# Tuning a nanobody against a DUF317 domain protein

The target was a DUF317 domain-containing protein from Streptosporangiales.

Target sequence: MASGFTGERRVHLEALAELLPAYGLVSRMVGAEDPVLWVWHPRTARQTIVFATPSNDGWQLLWSPGGQGAANDLERAAIALRRTLAVDEPDHSDNPDNSDHPDHPDHPGRSG

Starting nanobody, numbered sequentially along the chain: QVQLVEYGGGSVQAGGYLRLSCVASGSTSGIFYKGWYRQAPGKERELVASIDDGGSTIYADSVKGRFTISRDNAKNTVYLQMNSLKPEDTAVYYCAAYDESGGFQEYWGQGTQVTVSS

The two are predicted to dock like this:
């Protein structure tokens, strides 16, 4: 069994996860053998799963709907993720300091 | 608990097609994503395609335009139609499901071999 495969996937997802708070996103690494990154937008409540998979040019990041990024350009991936999860558009932005109620899901949509 | 069983693997010649199915049983109501991975010997396991509970799909670049993921929720089944198969598609194909209930759980099938000869 090759722990290196799981380790490489985890490294890329951990690096993405470390970057996501700067883009207003919350995430949790889940899965032991083939980890994935569960990502939420705290204001829209939209969520997705980010998959890391090898490709000819390194590691590819994939998410639904239609999201793609490269593990060697995590900032571009984070921007695209934010765009994906902010489909509900910010609420007309008349309150730009709406961080006084940071919404992180201790209840991430279970039975919800 | 969810159990996944893959069907439909086999041997075909390049240019051929196969349809894989993955049947889920157990407590499936919390499944948020279903997908297919593949692993060739000595290579990293890689995502092939996934479908979320709203029907939105993603595909790895290596299979776009050739593979189609679909589902039949009444049968708790997800499918992978694989067209224009290439020797590079040779791998064990695994079904995966991700359940958001109970703090997120992942489930895997045992895999089905696909062999594409030139």
């Amino acid at each position: 069994m090759a722990s290196g495969f799981t380790g490489e996937r985890r490294v890329h997802l951990e690096a993405l996860a470390e970057l996501l708070p700067a883009y207003g996103l919350v995430s949790r690494m889940v899965g032991a053998e083939d980890p994935v990154l569960w990502v939420w937008h705290p204001r829209t409540a939209r969520q997705t799963i980010v998959f890391a998979t090898p490709s000819n040019d390194g590691w590819q990041l994939l998410w639904s709907p239609g999201g793609q990024g490269a593990a060697n350009d995590l900032e571009r991936a984070a921007i695209a993720l934010r765009r994906t999860l902010a489909v509900d558009e910010p609420d007309h932005s008349d309150n730009p300091d709406n961080s006084d109620h940071p919404d992180h899901p201790d209840h991430p949509g279970r039975s919800g | 608990q969810v159990q996944l069983v893959e069907y439909g693997g086999g041997s075909v010649q390049a240019g051929g097609y196969l349809r894989l199915s993955c049947v889920a049983s157990g407590s499936t109501s919390g499944i948020f994503y279903k997908g297919w991975y593949r692993q060739a010997p000595g290579k990293e396991r890689e995502l092939v395609a996934s479908i979320d509970d709203g029907g939105s799909t993603i595909y790895a670049d290596s299979v776009k335009g050739r593979f189609t993921i679909s589902r039949d929720n009444a049968k708790n089944t997800v499918y992978l139609q694989m067209n224009s198969l290439k020797p590079e598609d040779t791998a064990v194909y695994y079904c995966a499901a991700y359940d958001e209930s109970g703090g997120f759980q992942e489930y895997w099938g045992q895999g089905t071999q696909v062999t594409v000869s030139s």

Every structure and binding outcome here is a computed prediction, with no measured affinity behind it.

## Step 1: S56T+Y98L+E100L

In the starting nanobody, the first reference, CDR2 residue Ser56 touched target Pro65. In CDR3, Tyr98 lay against target Val36, Ile49 and Phe51, while Glu100 rested on target Trp38 and hydrogen-bonded to Gln47.

Replacing all three ranked worse, and the variant was dropped. Its placement was too uncertain to read contacts from. Leucine may have covered the hydrophobic patch less well than tyrosine, but no single substitution could be blamed.

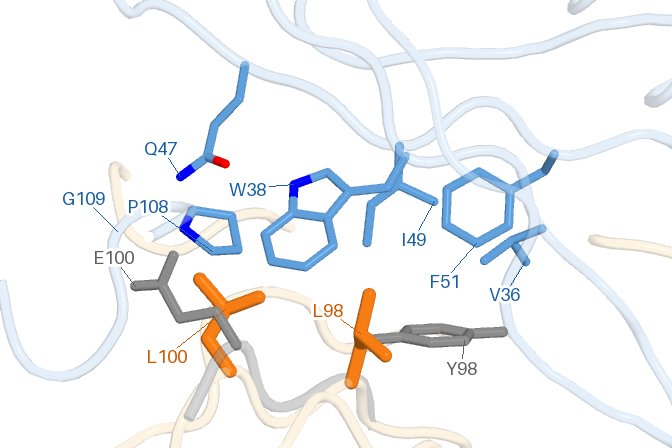
Y98L and E100L near target Val36, Trp38, Gln47, Ile49 and Phe51, overlaid on the reference pose, with old side chains gray, new ones orange and target residues blue. Throughout, dashed lines are the polar contacts of just the one model drawn; the text counts only contacts that most of the models share.

## Step 2: I58W

Binder Ile58, in CDR2, nestled against target Phe51, Leu62, Trp63 and Ser64. Tryptophan here was expected to reduce affinity, so isoleucine stayed. No reliable binding geometry emerged. Since both side chains are hydrophobic, the likely problem was fitting a broad, rigid indole into a site that suited a compact group.

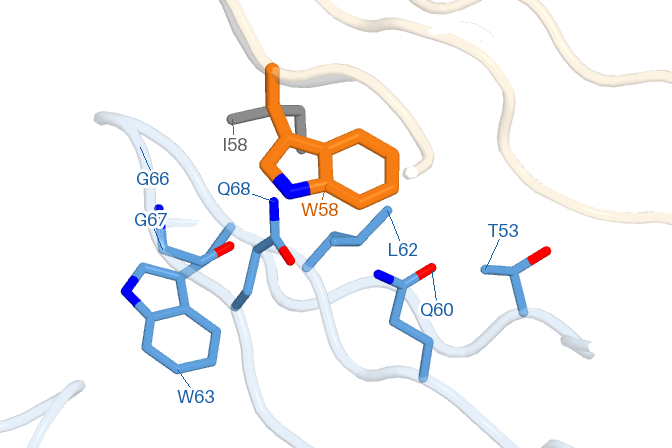
I58W on the reference pose, beside target Thr53, Gln60, Leu62 and Trp63.

## Step 3: S56Y+Y98F

This step put a ring at binder Ser56, next to target Pro65, and removed the hydroxyl from binder Tyr98, which covered target Val36, Ile49 and Phe51. The pair ranked worse and was discarded. Without a dependable model of the complex, crowding at position 56 could not be told apart from an effect of the missing hydroxyl.

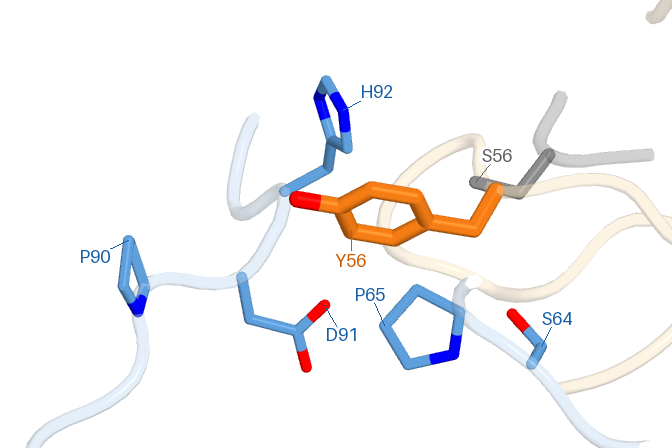
S56Y with target Ser64 and Pro65 nearby.

## Step 4: E100P

Binder Glu100 leaned on target Trp38 and hydrogen-bonded to Gln47. Proline in its place was predicted to be advantageous, and this variant became the reference.

Pro100 contacted both target residues, and the nanobody shifted. Binder Asp52 settled against target Ser64 and binder Lys64 hydrogen-bonded to target Gln68, while binder Phe32 and Tyr33 lost touch with target Ile49 and Ser64, respectively. Proline's nonpolar ring suits a tryptophan face and restricts the backbone, which may have outweighed the lost hydrogen bond.

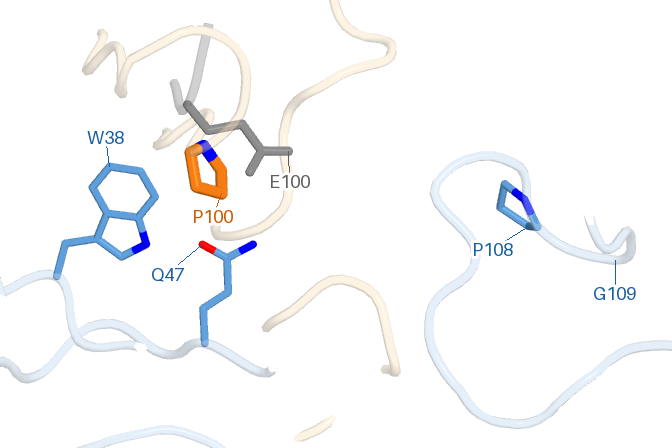
E100P next to target Trp38 and Gln47.

## Step 5: I58D+P100E

Acidic residues replaced binder Ile58, which met target Phe51 and Leu62 through Ser64, and binder Pro100, which met target Trp38 and Gln47. The combination ranked far worse, leaving the reference unchanged.

The variant could not be placed with confidence. It undid the previous gain and probably added the cost of stripping water from a carboxylate beside hydrophobic side chains.

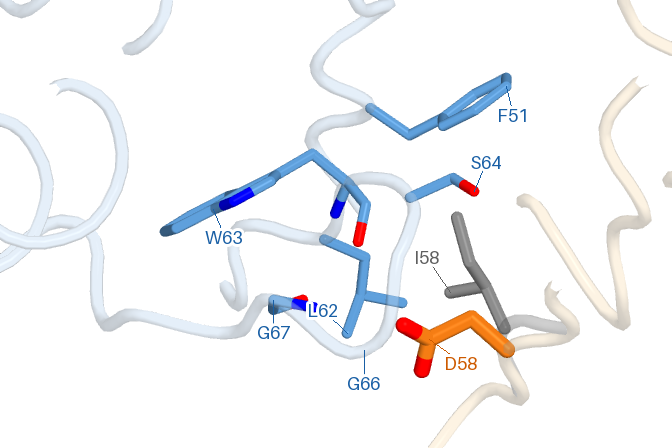
I58D on the reference pose, among target Phe51, Leu62, Trp63 and Ser64.

## Step 6: E106Y

CDR3 residue Glu106 only grazed target Gly31 and Ala32. Tyrosine was predicted to be tolerated, with no clear benefit, and was not kept.

Tyr106 reached target Val30, and binder Phe32 and Phe104 gained contact with target Gln47 and Arg28, respectively. However, binder Leu47 lost its packing against target Thr53, and the contacts gained by binder Asp52 and Lys64 in step 4 disappeared. The gains and losses may simply have cancelled.

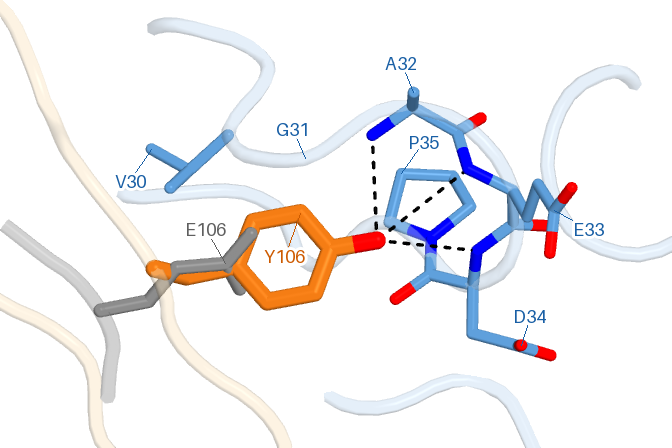
E106Y alongside the target stretch from Val30 to Pro35.

## Step 7: Y59V+P100H

CDR2 residue Tyr59 had marginal contact with target Leu62, and binder Pro100 sat against target Trp38 and Gln47. Changing both was expected to reduce affinity, and neither substitution was retained.

The nanobody adopted a different pose, with His100 hydrogen-bonding to target Arg9 and Asp34 and Val59 brushing target Trp38 and Gln47. The new hydrogen bonds apparently did not make up for abandoning the earlier arrangement.

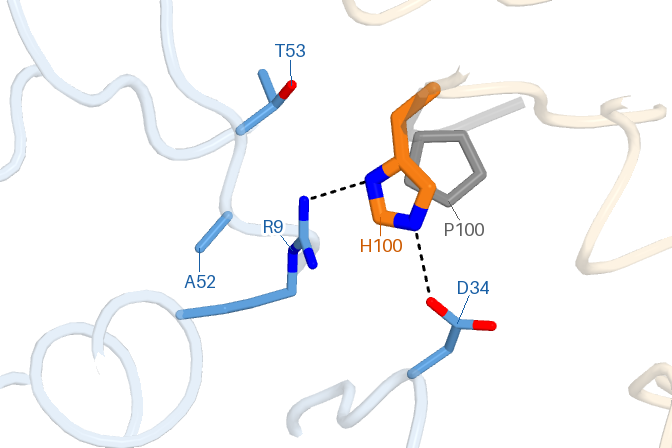
P100H near target Arg9 and Asp34, with the earlier binder superimposed on the new pose.

## Step 8: S50T+Q105A+E106V

Ser50, in CDR2, touched target Phe51. In CDR3, Gln105 had no lasting partner and Glu106 skimmed target Gly31 and Ala32. This variant ranked better, and all three substitutions entered the reference.

Thr50 stayed on target Phe51, Ala105 remained free, and Val106 lightly touched target Val30. Binder Asp52 and Lys64 lost the contacts gained in step 4. Threonine's extra methyl may have suited the aromatic ring, but the contacts did not clearly explain the gain or single out a substitution.

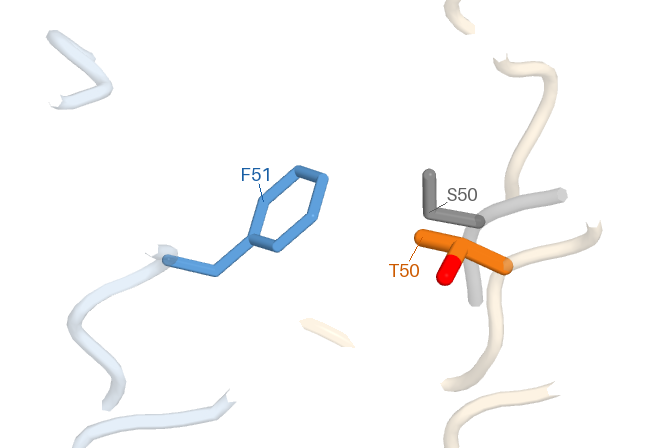
S50T beside target Phe51.

## Step 9: Y33L

In the reference, CDR1 residue Tyr33 lay on target Thr48 and Ile49. Leucine ranked about the same, so tyrosine remained.

Leu33 contacted target Phe51 instead, and the backbone hydrogen bond from binder Gly103 to target Arg28 was lost. Trading one contact on this hydrophobic strand for another seemed to be a roughly even exchange.

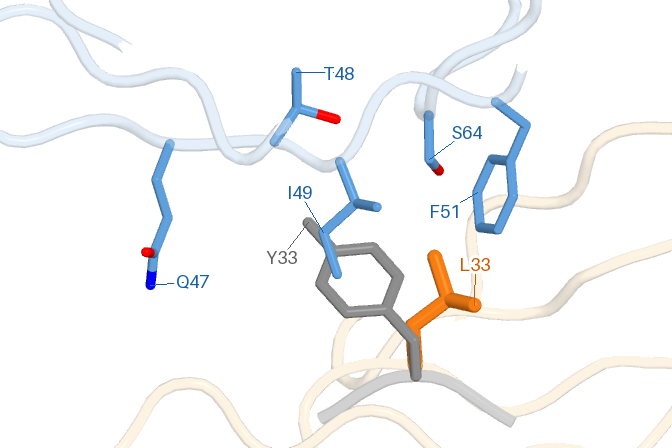
Y33L facing target Thr48, Ile49 and Phe51.

## Step 10: I58E+G102Y+V106F

Binder Ile58 occupied its site by target Phe51 and Leu62 through Ser64. In CDR3, Gly102 had no stable contact and Val106 just reached target Val30. The triple substitution was predicted to be severely damaging and was rejected.

No trustworthy pose was obtained. An acid at position 58 was a plausible cause, as in step 5, although the two added rings could also have disturbed CDR3.

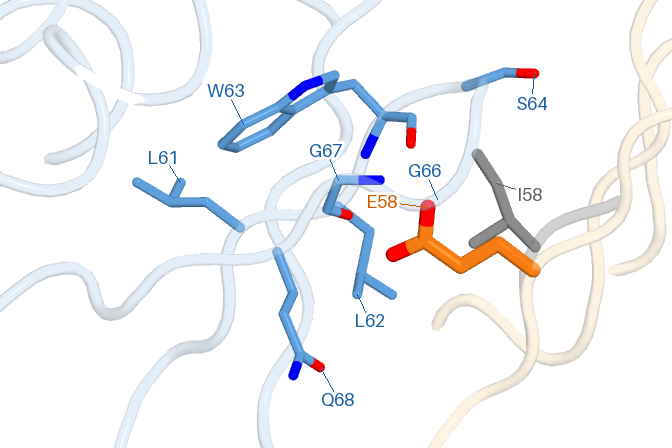
I58E on the reference pose, near target Leu62, Trp63 and Ser64.

## Step 11: I58N+G102L+G103S

Binder Ile58, against the same target patch, was changed along with the unengaged Gly102 and with Gly103, whose backbone hydrogen-bonded to target Arg28. Predicted affinity was essentially unchanged, and the reference stood.

Asn58 kept contact with target Leu62 and hydrogen-bonded to the backbone of target Trp63 and Gly67. Binder Leu102 and Ser103 had no steady partners, and binder Glu44 came near the like-charged target Glu8. A neutral amide could apparently offset lost packing with hydrogen bonds, at least in this combination.

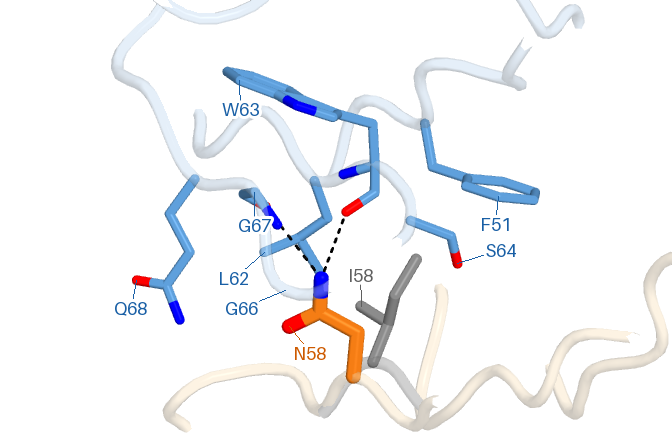
I58N amid target Phe51, Leu62, Trp63 and Gly67.

## Step 12: Y98P+G103D

Binder Tyr98 spanned target Val36, Ile49 and Phe51, and binder Gly103 made its backbone hydrogen bond to target Arg28. With proline and aspartate in their places, the design ranked far worse and was set aside.

The modelled complex was too uncertain to interpret. Adding proline and removing glycine both limit backbone conformations, so this particular CDR3 sequence may have struggled to adopt a suitable shape.

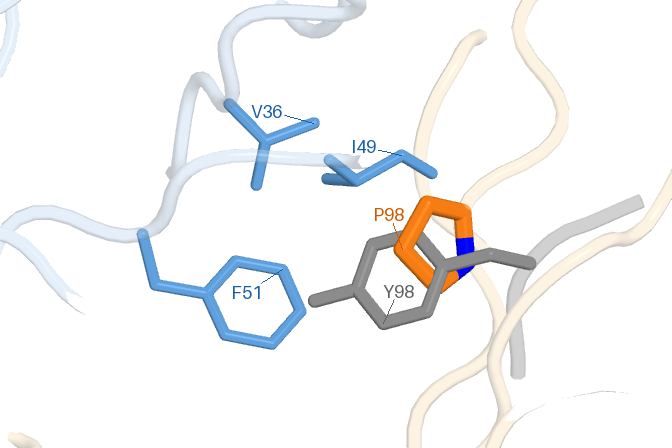
Y98P by target Val36, Ile49 and Phe51.

## Step 13: Y98P+G102M

Proline again replaced binder Tyr98 over target Val36, Ile49 and Phe51, now with methionine at binder Gly102, which had no regular contact. This pairing was expected to enhance affinity and became the reference.

Pro98 retained target Val36 and Ile49, while Met102 found no steady partner. Binder Phe104 left target Ile49, met Arg28 and formed a backbone-to-backbone hydrogen bond with Gly31. Binder Val106 settled onto target Val30, and binder Gly103 lost its bond to target Arg28. The gain probably came from a rearranged CDR3.

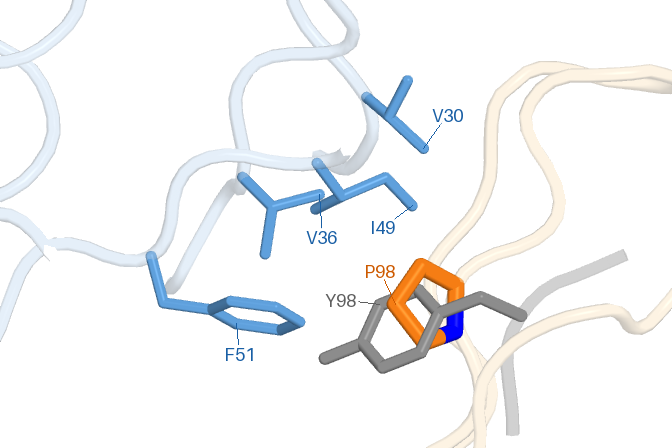
Y98P with target Val30, Val36, Ile49 and Phe51.

## Step 14: K34M+M102G

Neither Lys34 in CDR1 nor Met102 in CDR3 consistently touched the target. Substituting both was predicted to be highly damaging, so both were preserved.

The variant had no well-defined pose, and direct contacts offered no explanation. Lys34 may have supported the nanobody's own structure, or restoring a flexible glycine may have unsettled the Pro98 loop.

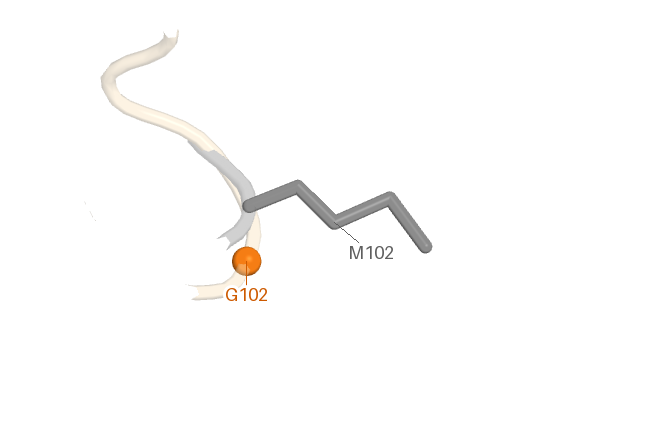
M102G on the reference pose, with no target residue close enough to draw.

## Step 15: G103D

Binder Gly103 no longer had a persistent target contact. Aspartate was predicted to be tolerated, ranking about level with the reference, and was not adopted.

Asp103 also stayed clear of the target. This variant differed from the much poorer one in step 12 only by having methionine instead of glycine at position 102. Met102 therefore mattered in this background, presumably through loop conformation.

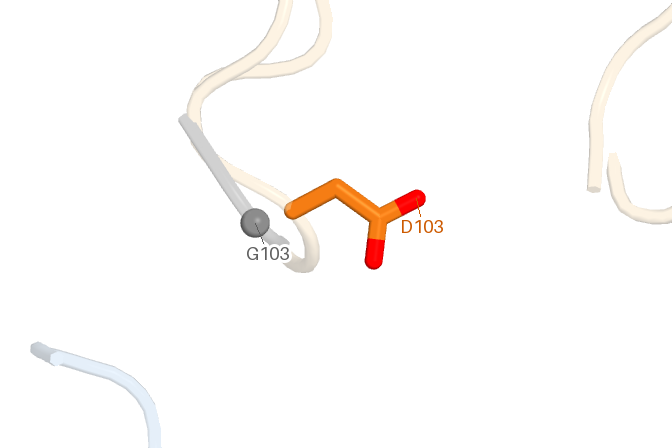
G103D with the earlier binder laid onto the new pose and no target residue within drawing range.

## Step 16: Y59M

Binder Tyr59 made only glancing contact with target Leu62. Methionine left the ranking about where it was and was not carried forward. Met59 had no sustained target contact, suggesting that the tyrosine ring had contributed little to the interface.

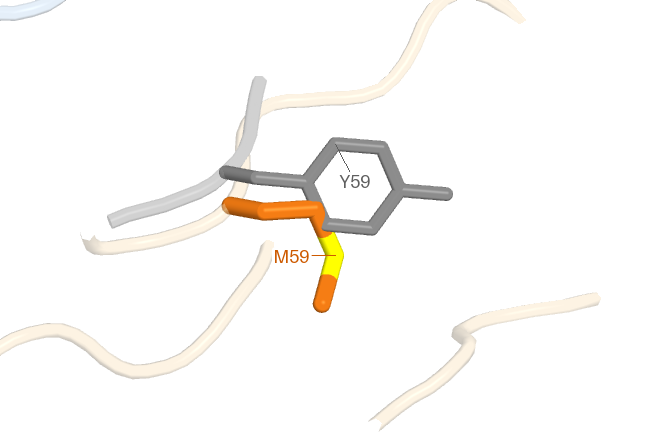
Y59M, with no target residue near enough to show.

## Step 17: I58E+P100E

Glutamate replaced both binder Ile58, by target Phe51 and Leu62 through Ser64, and binder Pro100, which now lay on target Trp38 and Ile49. The pair was expected to reduce affinity sharply, and the reference held.

No credible placement was found. Putting charges against two largely nonpolar patches was the likely cause, echoing step 5, though their separate costs remained unknown.

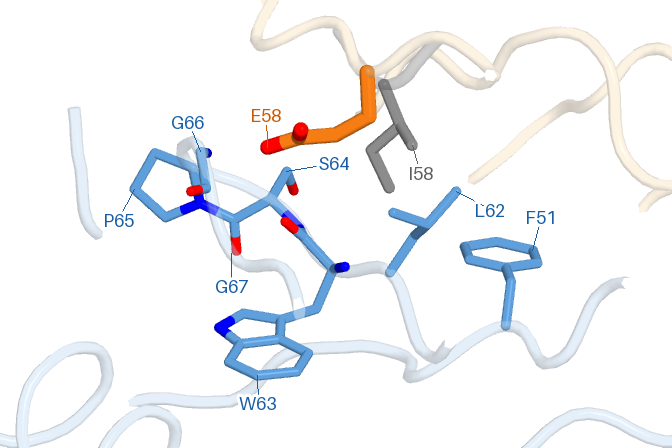
I58E on the reference pose, next to target Phe51, Leu62, Trp63 and Ser64.

## Step 18: D52K+I58V+P100R

CDR2 residue Asp52 hydrogen-bonded to target Ser64, binder Ile58 covered the adjoining target patch around Leu62, and binder Pro100 touched target Trp38 and Ile49. This set ranked far worse and was not kept.

Its contacts could not be read reliably. Lysine's side chain cannot accept a hydrogen bond as aspartate's can, valine offers less surface than isoleucine, and arginine is long and charged where proline was compact. Any of these could have contributed.

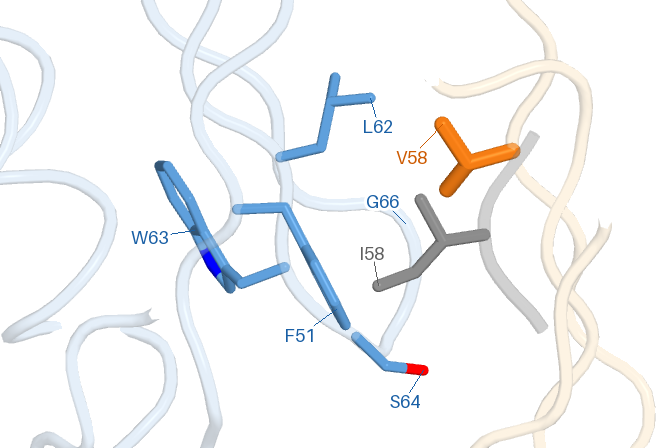
I58V near target Phe51, Leu62, Trp63 and Ser64.

## The final design and what the target wants

The best design came from step 13. It carried S50T+Y98P+E100P+G102M+Q105A+E106V, ranked far better than the start, and had a confidently predicted interface.

Final sequence: QVQLVEYGGGSVQAGGYLRLSCVASGSTSGIFYKGWYRQAPGKERELVATIDDGGSTIYADSVKGRFTISRDNAKNTVYLQMNSLKPEDTAVYYCAAPDPSMGFAVYWGQGTQVTVSS

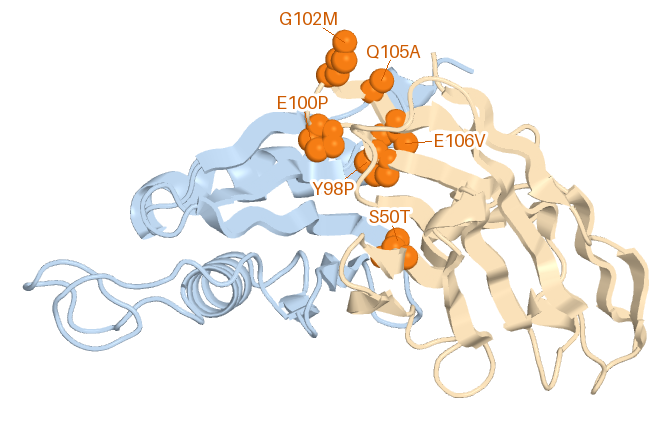
The whole final complex, with the target pale blue, the binder pale orange and side chains that differ from the start as orange spheres.

The predictions favored compact, uncharged side chains over the target's hydrophobic strands. Binder Pro98 and Pro100 covered target Val36, Trp38 and Ile49, while binder Tyr33, Leu47, Thr50 and Ile58 gathered around target Phe51. Only Pro100 improved the reference as a single substitution, and Pro98 was favored only alongside Met102. Position 33 accepted leucine, and position 58 accepted asparagine in one combination.

Around that core, the favored model placed hydrophobic binder Phe104 and Val106 by target Arg28, Val30 and Gly31, and kept the hydrogen bond from binder Asp52 to target Ser64. The framework also took part, with Arg45 forming a salt bridge to target Asp34 and Asp61 hydrogen-bonding to target Gln60, although neither was varied.

The predictions argued against tryptophan at binder position 58, and against combinations that put an acid there or replaced Pro100 with a charged residue. They also favored keeping binder Lys34 and Met102, a reminder that residues without steady target contacts are not necessarily free to change.